# Side-chain swaps in a minibinder against glutaredoxin-2

The starting design was an 87-residue minibinder that rested its second and third helices, and the loop between them, against mitochondrial glutaredoxin-2. All structures and binding outcomes here were predicted by computer, and none was measured.

Target sequence: MPVGSRMGSLQSTSVGLSNDAAVSQIQNIISDNCVVIFSKTTCPYCKMAKKLFEGLNVNYTAVELDTNTNGSLFQDILEQMTGGRTVPRVFINGTCVGGATDTQRLHDEGKLLPLVHQCQIKANS

Starting design: EEPISREEARRLVEEAVRTGQPMKALLKIFEAVGLGPEDEGSYGPEMYELMMRVVDLVEKAIKNGLSEEILEEILRSAREMKEVLSR

Co-folded model of the target and the binder:
Amino acid sequence: MPVGSRMGSLQSTSVGLSNDAAVSQIQNIISDNCVVIFSKTTCPYCKMAKKLFEGLNVNYTAVELDTNTNGSLFQDILEQMTGGRTVPRVFINGTCVGGATDTQRLHDEGKLLPLVHQCQIKANS
Amino acid sequence: EEPISREEARRLVEEAVRTGQPMKALLKIFEAVGLGPEDEGSYGPEMYELMMRVVDLVEKAIKNGLSEEILEEILRSAREMKEVLSR
């Protein structure tokens, strides 16, 4: 067992992302994309949120947690970051705006598109 | 026993038909049944199937207009959802 040939005497073979790596990946996703929806493919509220953005002709990036090996870890980190573990978790310009109800409220108040426009990169076709 | 009256369900879905936007009606129907505004992932597959059925019925109403048959299916699905919640 060549323990000494690797960094650190305590051998840890990662089977998935470490906590720190998962935090970094989530932060990169939300900083690199204007609208991000952390979602599950089976979630009706997630479908409703996607349809809202599609109806506004707003591009979004969906991260499907139920098909991702690290999905549960992502949910844990999202809970720590935002105070909520539920899906959808919607981020605009790196900031969590909440779930489906919160996103609908912003739209009803005329505030959703102005937020998107702050980071609008792909709002048109 | 009825989670939402026929007249209230009709009003909500007719608004969705006028606007072409289903989400407000769906959120209010789900609230009337007793579902929370957030999905913690704790509903079973039976509840998610019923919720998706209601989504599809409202979308069908938006596309084709609200019929008495579609309204009755929505009301029946709402009763089933409330029954599942009471288990």

From the binder's second helix, Met23, Leu26, Leu27 and Phe30 surrounded target Met48, with Leu27 and Phe30 also reaching target Tyr45. From the third, Tyr48, Met51 and Met52 covered target Pro44, while Asp56 formed a salt bridge with target Lys47 and Glu59 lay against target Lys51. In the binder's loop, the Gly36 backbone hydrogen-bonded to target Tyr45, and Glu40 met target Thr86. Each swap was made in the best binder so far, called the working design.

(1) Introducing glutamine in place of Leu35 was predicted to lower binding sharply. This loop leucine had only grazed target Tyr45, yet without it no reliable binding arrangement emerged. So small a contact did not explain the loss.

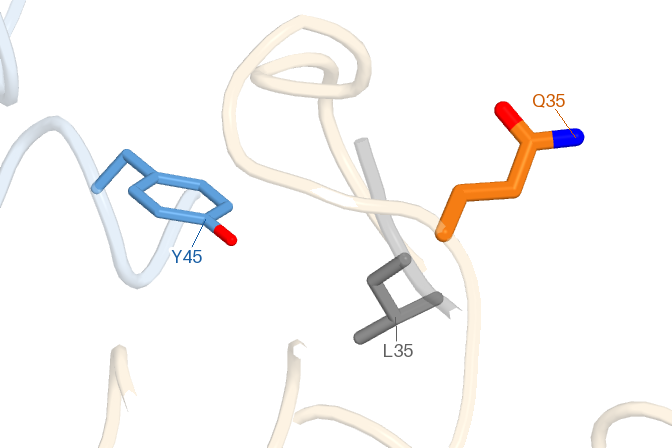
Glutamine in place of binder Leu35 beside target Tyr45, with the old side chain gray, the new one orange and the target blue. In every panel, a dashed line is a polar contact in that particular model; only those that persist from model to model count as bonds in the text.

(2) Carrying leucine in place of Phe30 and glutamine in place of Met51, the binder was predicted to be far weaker than the working design. The original helix residues had together covered target Pro44, Tyr45 and Met48, and the variant could not be placed with confidence. Reduced hydrophobic cover was a plausible cause.

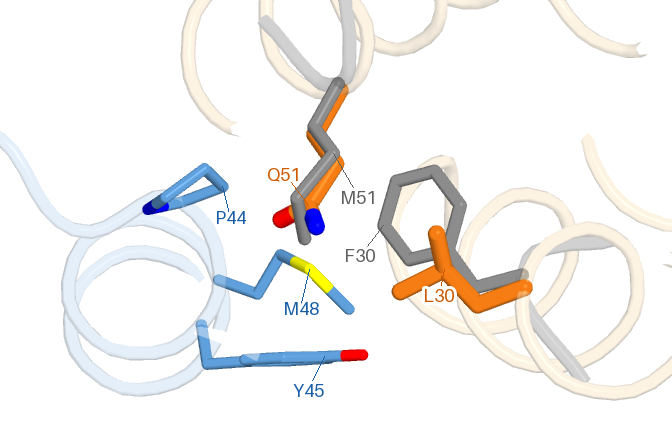
Leucine and glutamine in place of Phe30 and Met51, overlaid on the earlier pose, with target Pro44, Tyr45 and Met48.

(3) Against the working design, the variant with phenylalanine in place of Glu38 lost on predicted affinity. The loop glutamate had skimmed target Thr86, whereas the ring lay against target Thr86 and Thr101. Other contacts formed too, but binder Asp56 lost its salt bridge to target Lys47, which may have outweighed them.

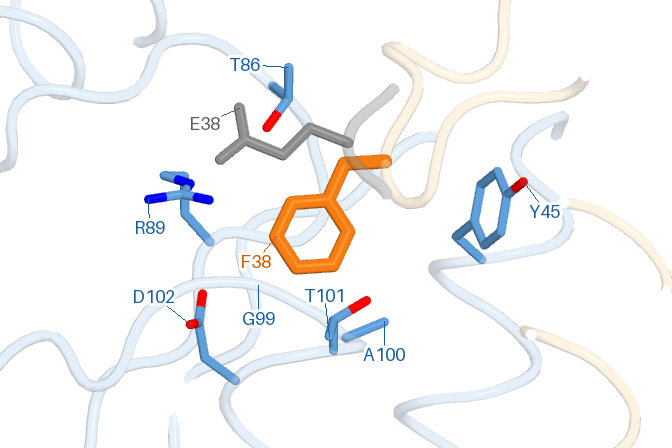
Phenylalanine in place of Glu38, with target Thr86, Arg89 and Thr101.

(4) The design with lysine in place of Leu27 and glutamine in place of Phe30 showed reduced computed binding. Both original side chains had pressed against target Tyr45 and Met48. Now the glutamine hydrogen-bonded to that tyrosine, the lysine hardly reached it, and the binder shifted. Polar groups apparently suited this hydrophobic patch poorly.

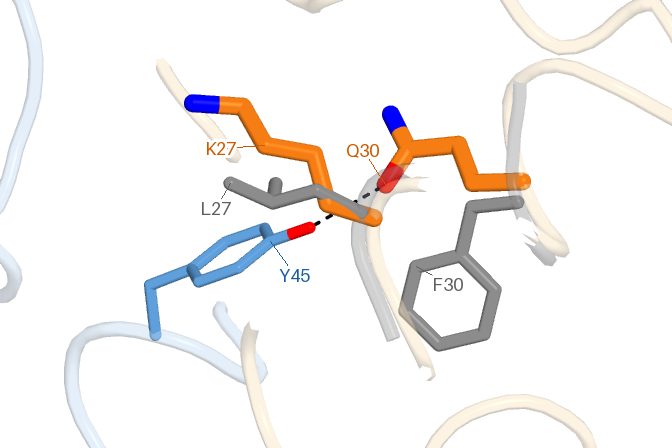
Lysine and glutamine in place of Leu27 and Phe30 near target Tyr45, with the old binder overlaid on the new pose.

(5) Introducing valine in place of both Leu27 and Met52 was expected to lower binding. Binder Val52 still met target Pro44 and Lys47, but Val27 gave up leucine's packing against target Tyr45, Met48 and Gln104 for glancing contacts. Valine was perhaps too short there, although neither swap was tested alone.

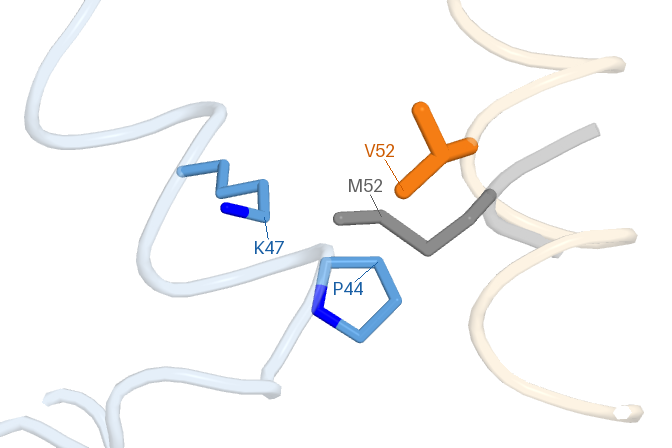
Valine in place of Met52, with target Pro44 and Lys47.

(6) With phenylalanine in place of Met23 and serine in place of Met52, the binder was modelled as weaker than the working design. The ring retained target Met48, Ala100 and Gln104 but missed target Leu52, and binder Leu27 parted from target Met48. The serine traded packing against target Pro44 and Lys47 for a hydrogen bond to that lysine. Either loss of nonpolar contact could have mattered.

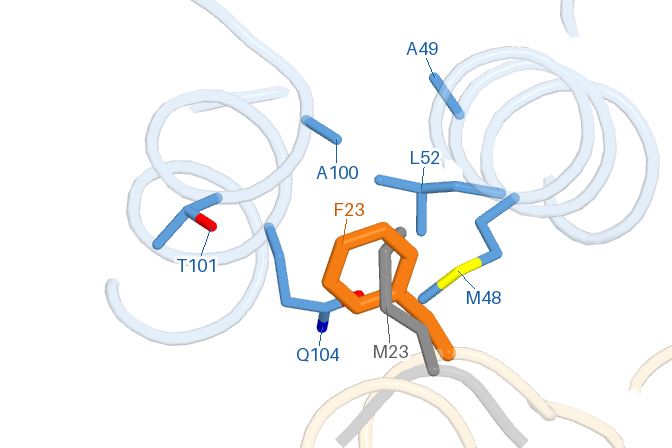
Phenylalanine in place of Met23, with target Met48, Leu52, Ala100 and Gln104.

(7) Against the working design, the variant with only leucine in place of Phe30 lost heavily on predicted affinity. Without the ring against target Tyr45 and Met48, the binder found no dependable position. Hydrophobicity alone therefore seemed insufficient, and this swap could by itself have accounted for design 2.

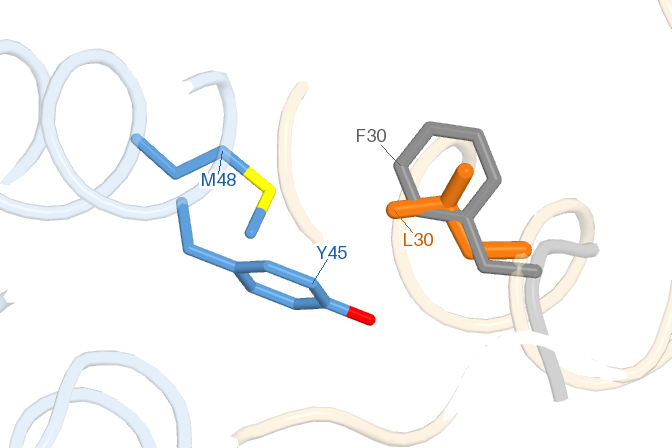
Leucine in place of Phe30, with target Tyr45 and Met48.

(8) The design with isoleucine in place of Pro22 showed improved predicted binding. The proline, early in the second helix, had made no lasting contact. Isoleucine lay against target Lys51, which also gained a salt bridge to binder Glu59. It may have steadied the lysine's hydrocarbon stem so that the charged tip could pair. This became the working design.

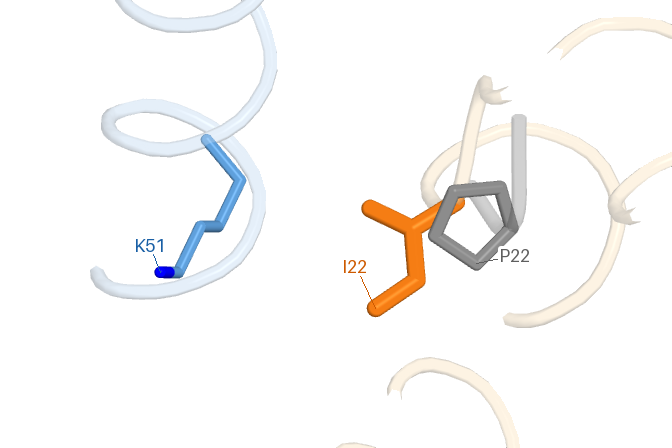
Isoleucine in place of Pro22, with target Lys51.

(9) Introducing tyrosine in place of Phe30 and phenylalanine in place of Asp39 was predicted to lower binding greatly. The tyrosine still covered target Tyr45 and Met48, and the new loop ring kept target Cys43 while adding target Lys40 and Val87. However, binder Val55 and Asp56 both let go of target Lys47, so the loop's gains possibly came at the third helix's expense.

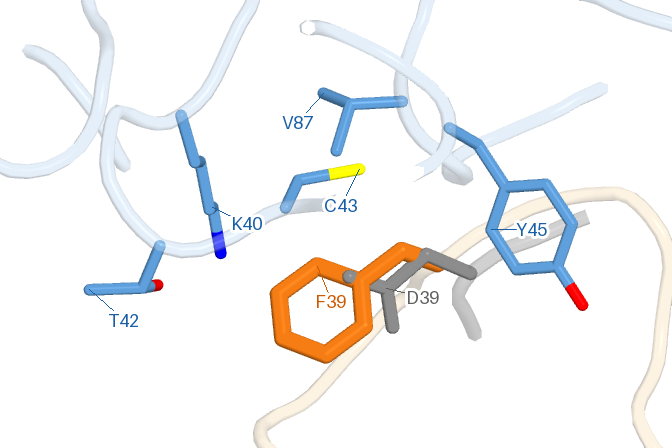
Phenylalanine in place of Asp39, with target Lys40, Cys43 and Val87.

(10) Carrying tyrosine in place of Lys24 and isoleucine in place of Glu40, the binder was expected to be weaker than the working design. The lysine's salt bridge to target Asp108 gave way to a faint contact with target Gln104, and the isoleucine lost the glutamate's hold on target Thr86. Neither replacement appeared to repay what it removed.

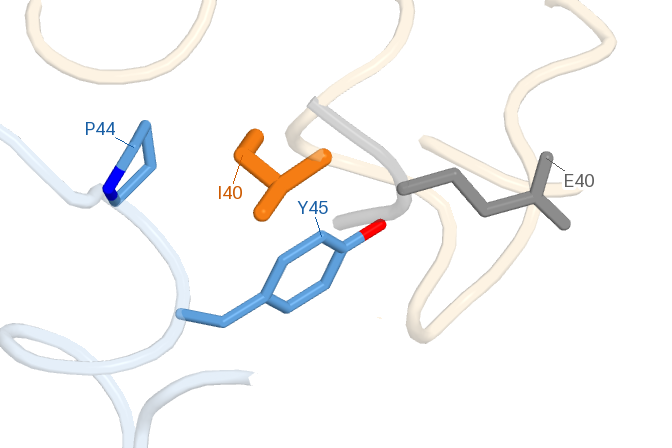
Isoleucine in place of Glu40, with target Pro44 and Tyr45 and the old binder overlaid on the new pose.

(11) The variant with tryptophan in place of both Leu35 and Pro37 fell far behind the working design on computed affinity. Both loop residues had brushed target Tyr45, and the proline also target Thr101. No trustworthy arrangement emerged afterwards, perhaps because the loop's shape depended on the original residues.

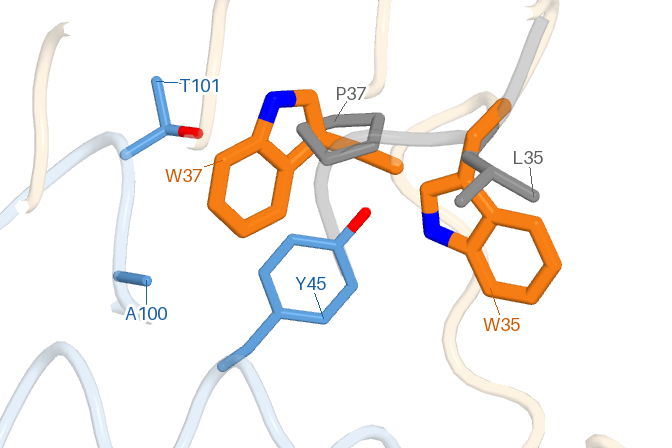
Tryptophan in place of Leu35 and Pro37, overlaid on the earlier pose, with target Tyr45, Ala100 and Thr101.

(12) The design with leucine in place of Met23 and phenylalanine in place of Glu38 showed greatly reduced predicted binding. Leucine kept all of methionine's partners except target Ala49. The ring lay against target Tyr45, whereas the glutamate had met target Thr86, and binder Lys24 lost its salt bridge to target Asp108. Removing a like charge near target Asp102 evidently did not compensate.

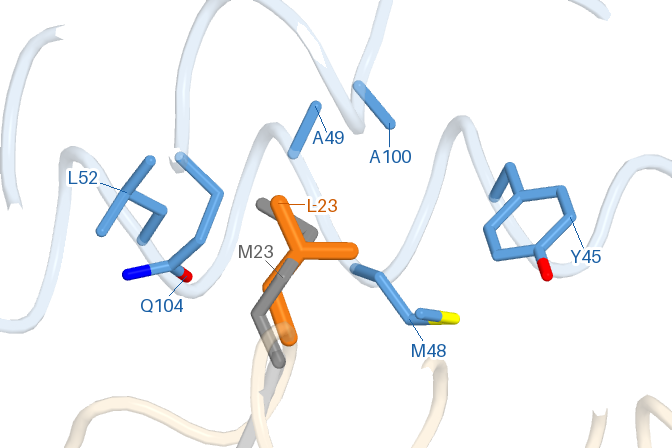
Leucine in place of Met23, with target Met48, Ala49, Leu52 and Gln104.

(13) Introducing proline in place of Leu35 and arginine in place of Glu59 was computed to lower binding steeply. The binder's placement became uncertain. The glutamate had paired with target Lys51, which arginine would probably repel, but the leucine beside target Tyr45 had already proved sensitive, so either swap could have been responsible.

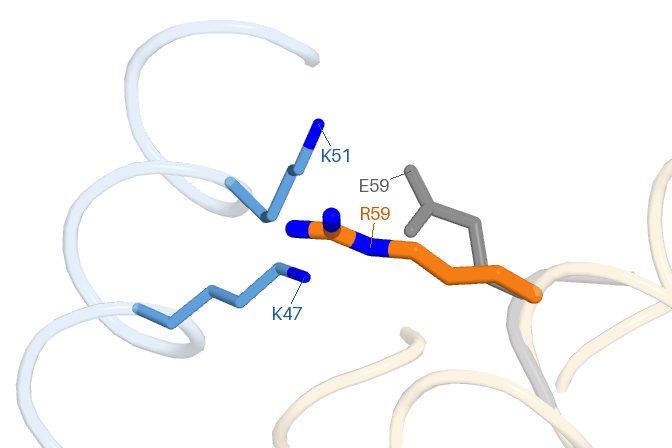
Arginine in place of Glu59, overlaid on the earlier pose, with target Lys47 and Lys51.

(14) With serine in place of Gln21 and tyrosine in place of Asp39, the binder was predicted to be much weaker than the working design. The glutamine's light contacts with target Leu52 and Gly55 gave way to equally light ones with target Gln104 and His107, and the tyrosine left the aspartate's seat on target Cys43. The binder shifted and lost its salt bridges to target Lys47 and Asp108, which probably contributed.

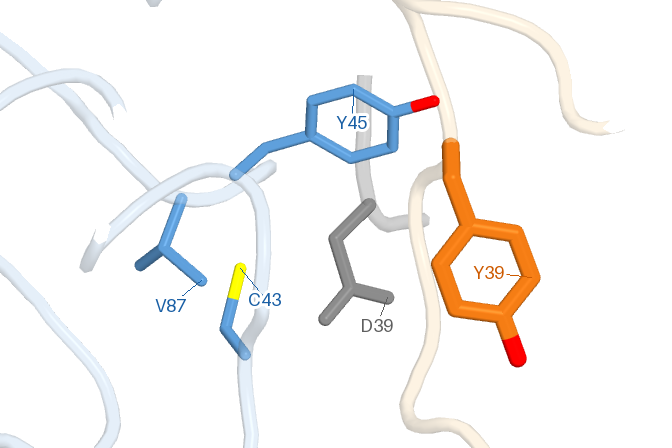
Tyrosine in place of Asp39, with target Cys43, Tyr45 and Val87.

(15) Against the working design, the variant with phenylalanine in place of Gln21 and proline in place of Ser42 won by a wide margin on predicted affinity. Where the loop glutamine had only skimmed the surface, the ring settled against target Leu52, Gly55, Leu56 and His107. Covering this largely nonpolar patch was the likelier cause, since binder position 42 made no lasting contact before or after, but proline may have helped by stiffening its loop. Both swaps were carried forward.

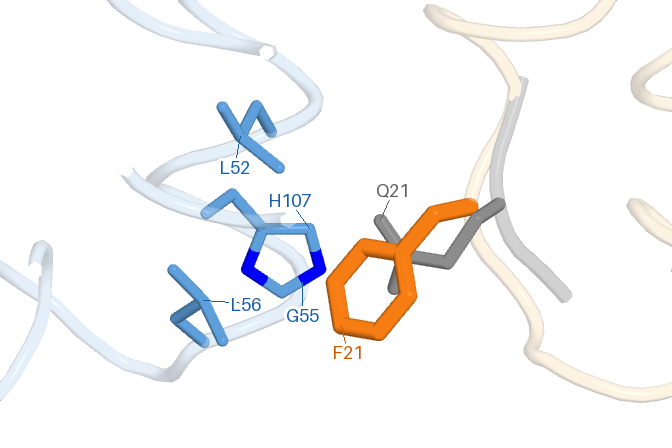
Phenylalanine in place of Gln21, with target Leu52, Gly55, Leu56 and His107.

(16) The design with proline back in place of Ile22 showed much reduced modelled binding. This position's packing against target Lys51 vanished, and new contacts from binder Glu38 to target Thr86, Arg89 and Gly99 did not make up for it. The reversal supported design 8, and isoleucine stayed.

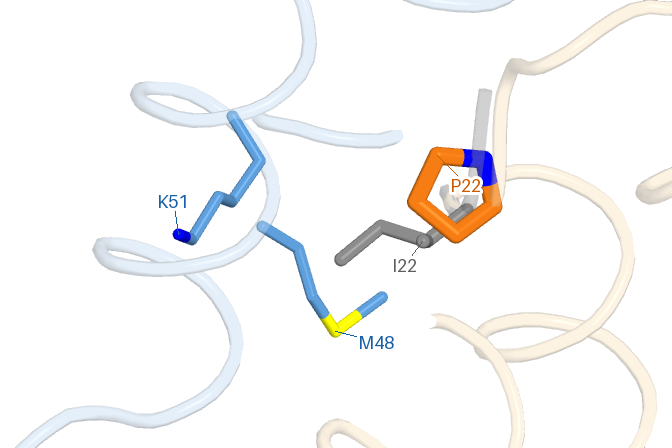
Proline in place of Ile22, with target Met48 and Lys51.

(17) Introducing glutamine in place of Leu35 and phenylalanine in place of Glu40 was predicted to lower binding severely. The glutamine made a backbone hydrogen bond to target Tyr45, which leucine had only grazed, but the ring lost target Thr86 and found no steady partner. The result echoed design 1, although the second swap may have added to the cost.

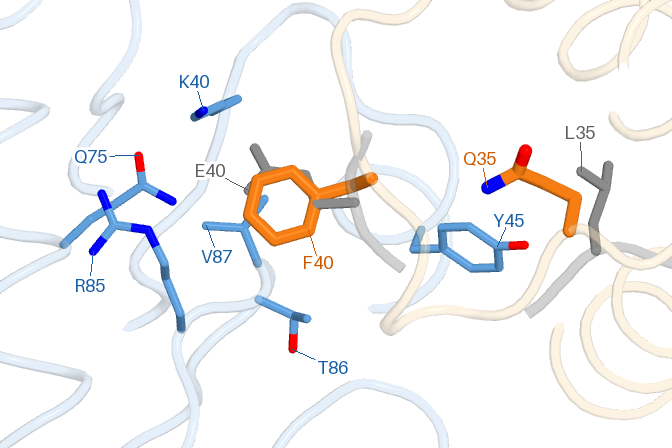
Glutamine and phenylalanine in place of Leu35 and Glu40, with target Tyr45, Arg85 and Thr86.

(18) Carrying aspartate in place of Glu38 and valine in place of Ile62, the binder was predicted to be stronger than the working design. The glutamate had lightly touched target Thr86 and Thr101. The shorter aspartate formed a salt bridge with target Arg89, lay against target Gly99, and hydrogen-bonded to target Thr86 and the backbone of target Ala100. Binder position 62, in the third helix, had no steady contact either way, so aspartate was the probable, though unproven, source of the gain. Both swaps were kept.

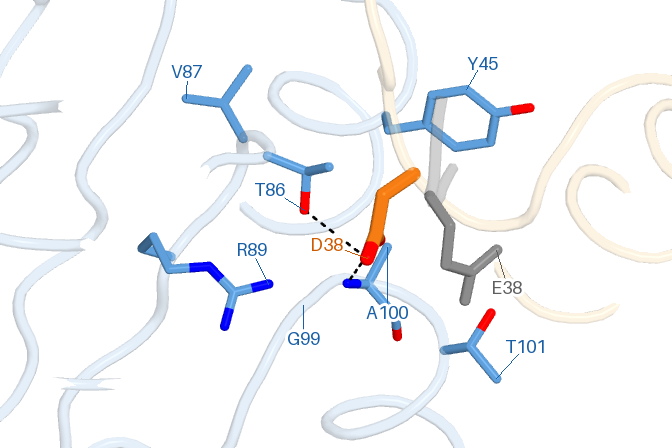
Aspartate in place of Glu38, with target Thr86, Arg89, Gly99 and Ala100.

Design 18 was the best overall and was predicted to bind far better than the starting design. It differed from that binder by Phe21, Ile22, Asp38, Pro42 and Val62, and its interface was modelled with confidence.

Final design: EEPISREEARRLVEEAVRTGFIMKALLKIFEAVGLGPDDEGPYGPEMYELMMRVVDLVEKAVKNGLSEEILEEILRSAREMKEVLSR

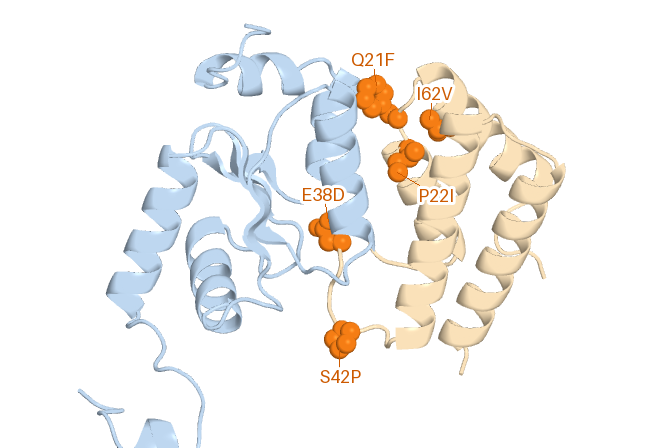
The final complex, with the target pale blue, the binder pale orange and the changed side chains as orange spheres.

Taken together, the predictions favored a hydrophobic centre, with binder Met23, Leu26, Leu27 and Phe30 over target Tyr45 and Met48, and binder Tyr48, Met51 and Met52 over target Pro44. Of these, phenylalanine at position 30 had the most direct support. Nearby, they favored a branched nonpolar side chain at binder position 22 against target Lys51 and, on the evidence of a paired swap, an aromatic ring at position 21 against target Leu52 and Leu56. At the rim they favored complementary charges: binder Asp56 and Glu59 for target Lys47 and Lys51, binder Lys24 for target Asp108, and probably a short acid at binder position 38 for target Arg89.

They disfavored designs that replaced binder Leu35, put smaller or polar residues in the centre, or placed bulky hydrophobic groups at loop positions 38 to 40. Extra contacts brought no predicted gain in any design that also gave up a salt bridge to target Lys47 or Asp108.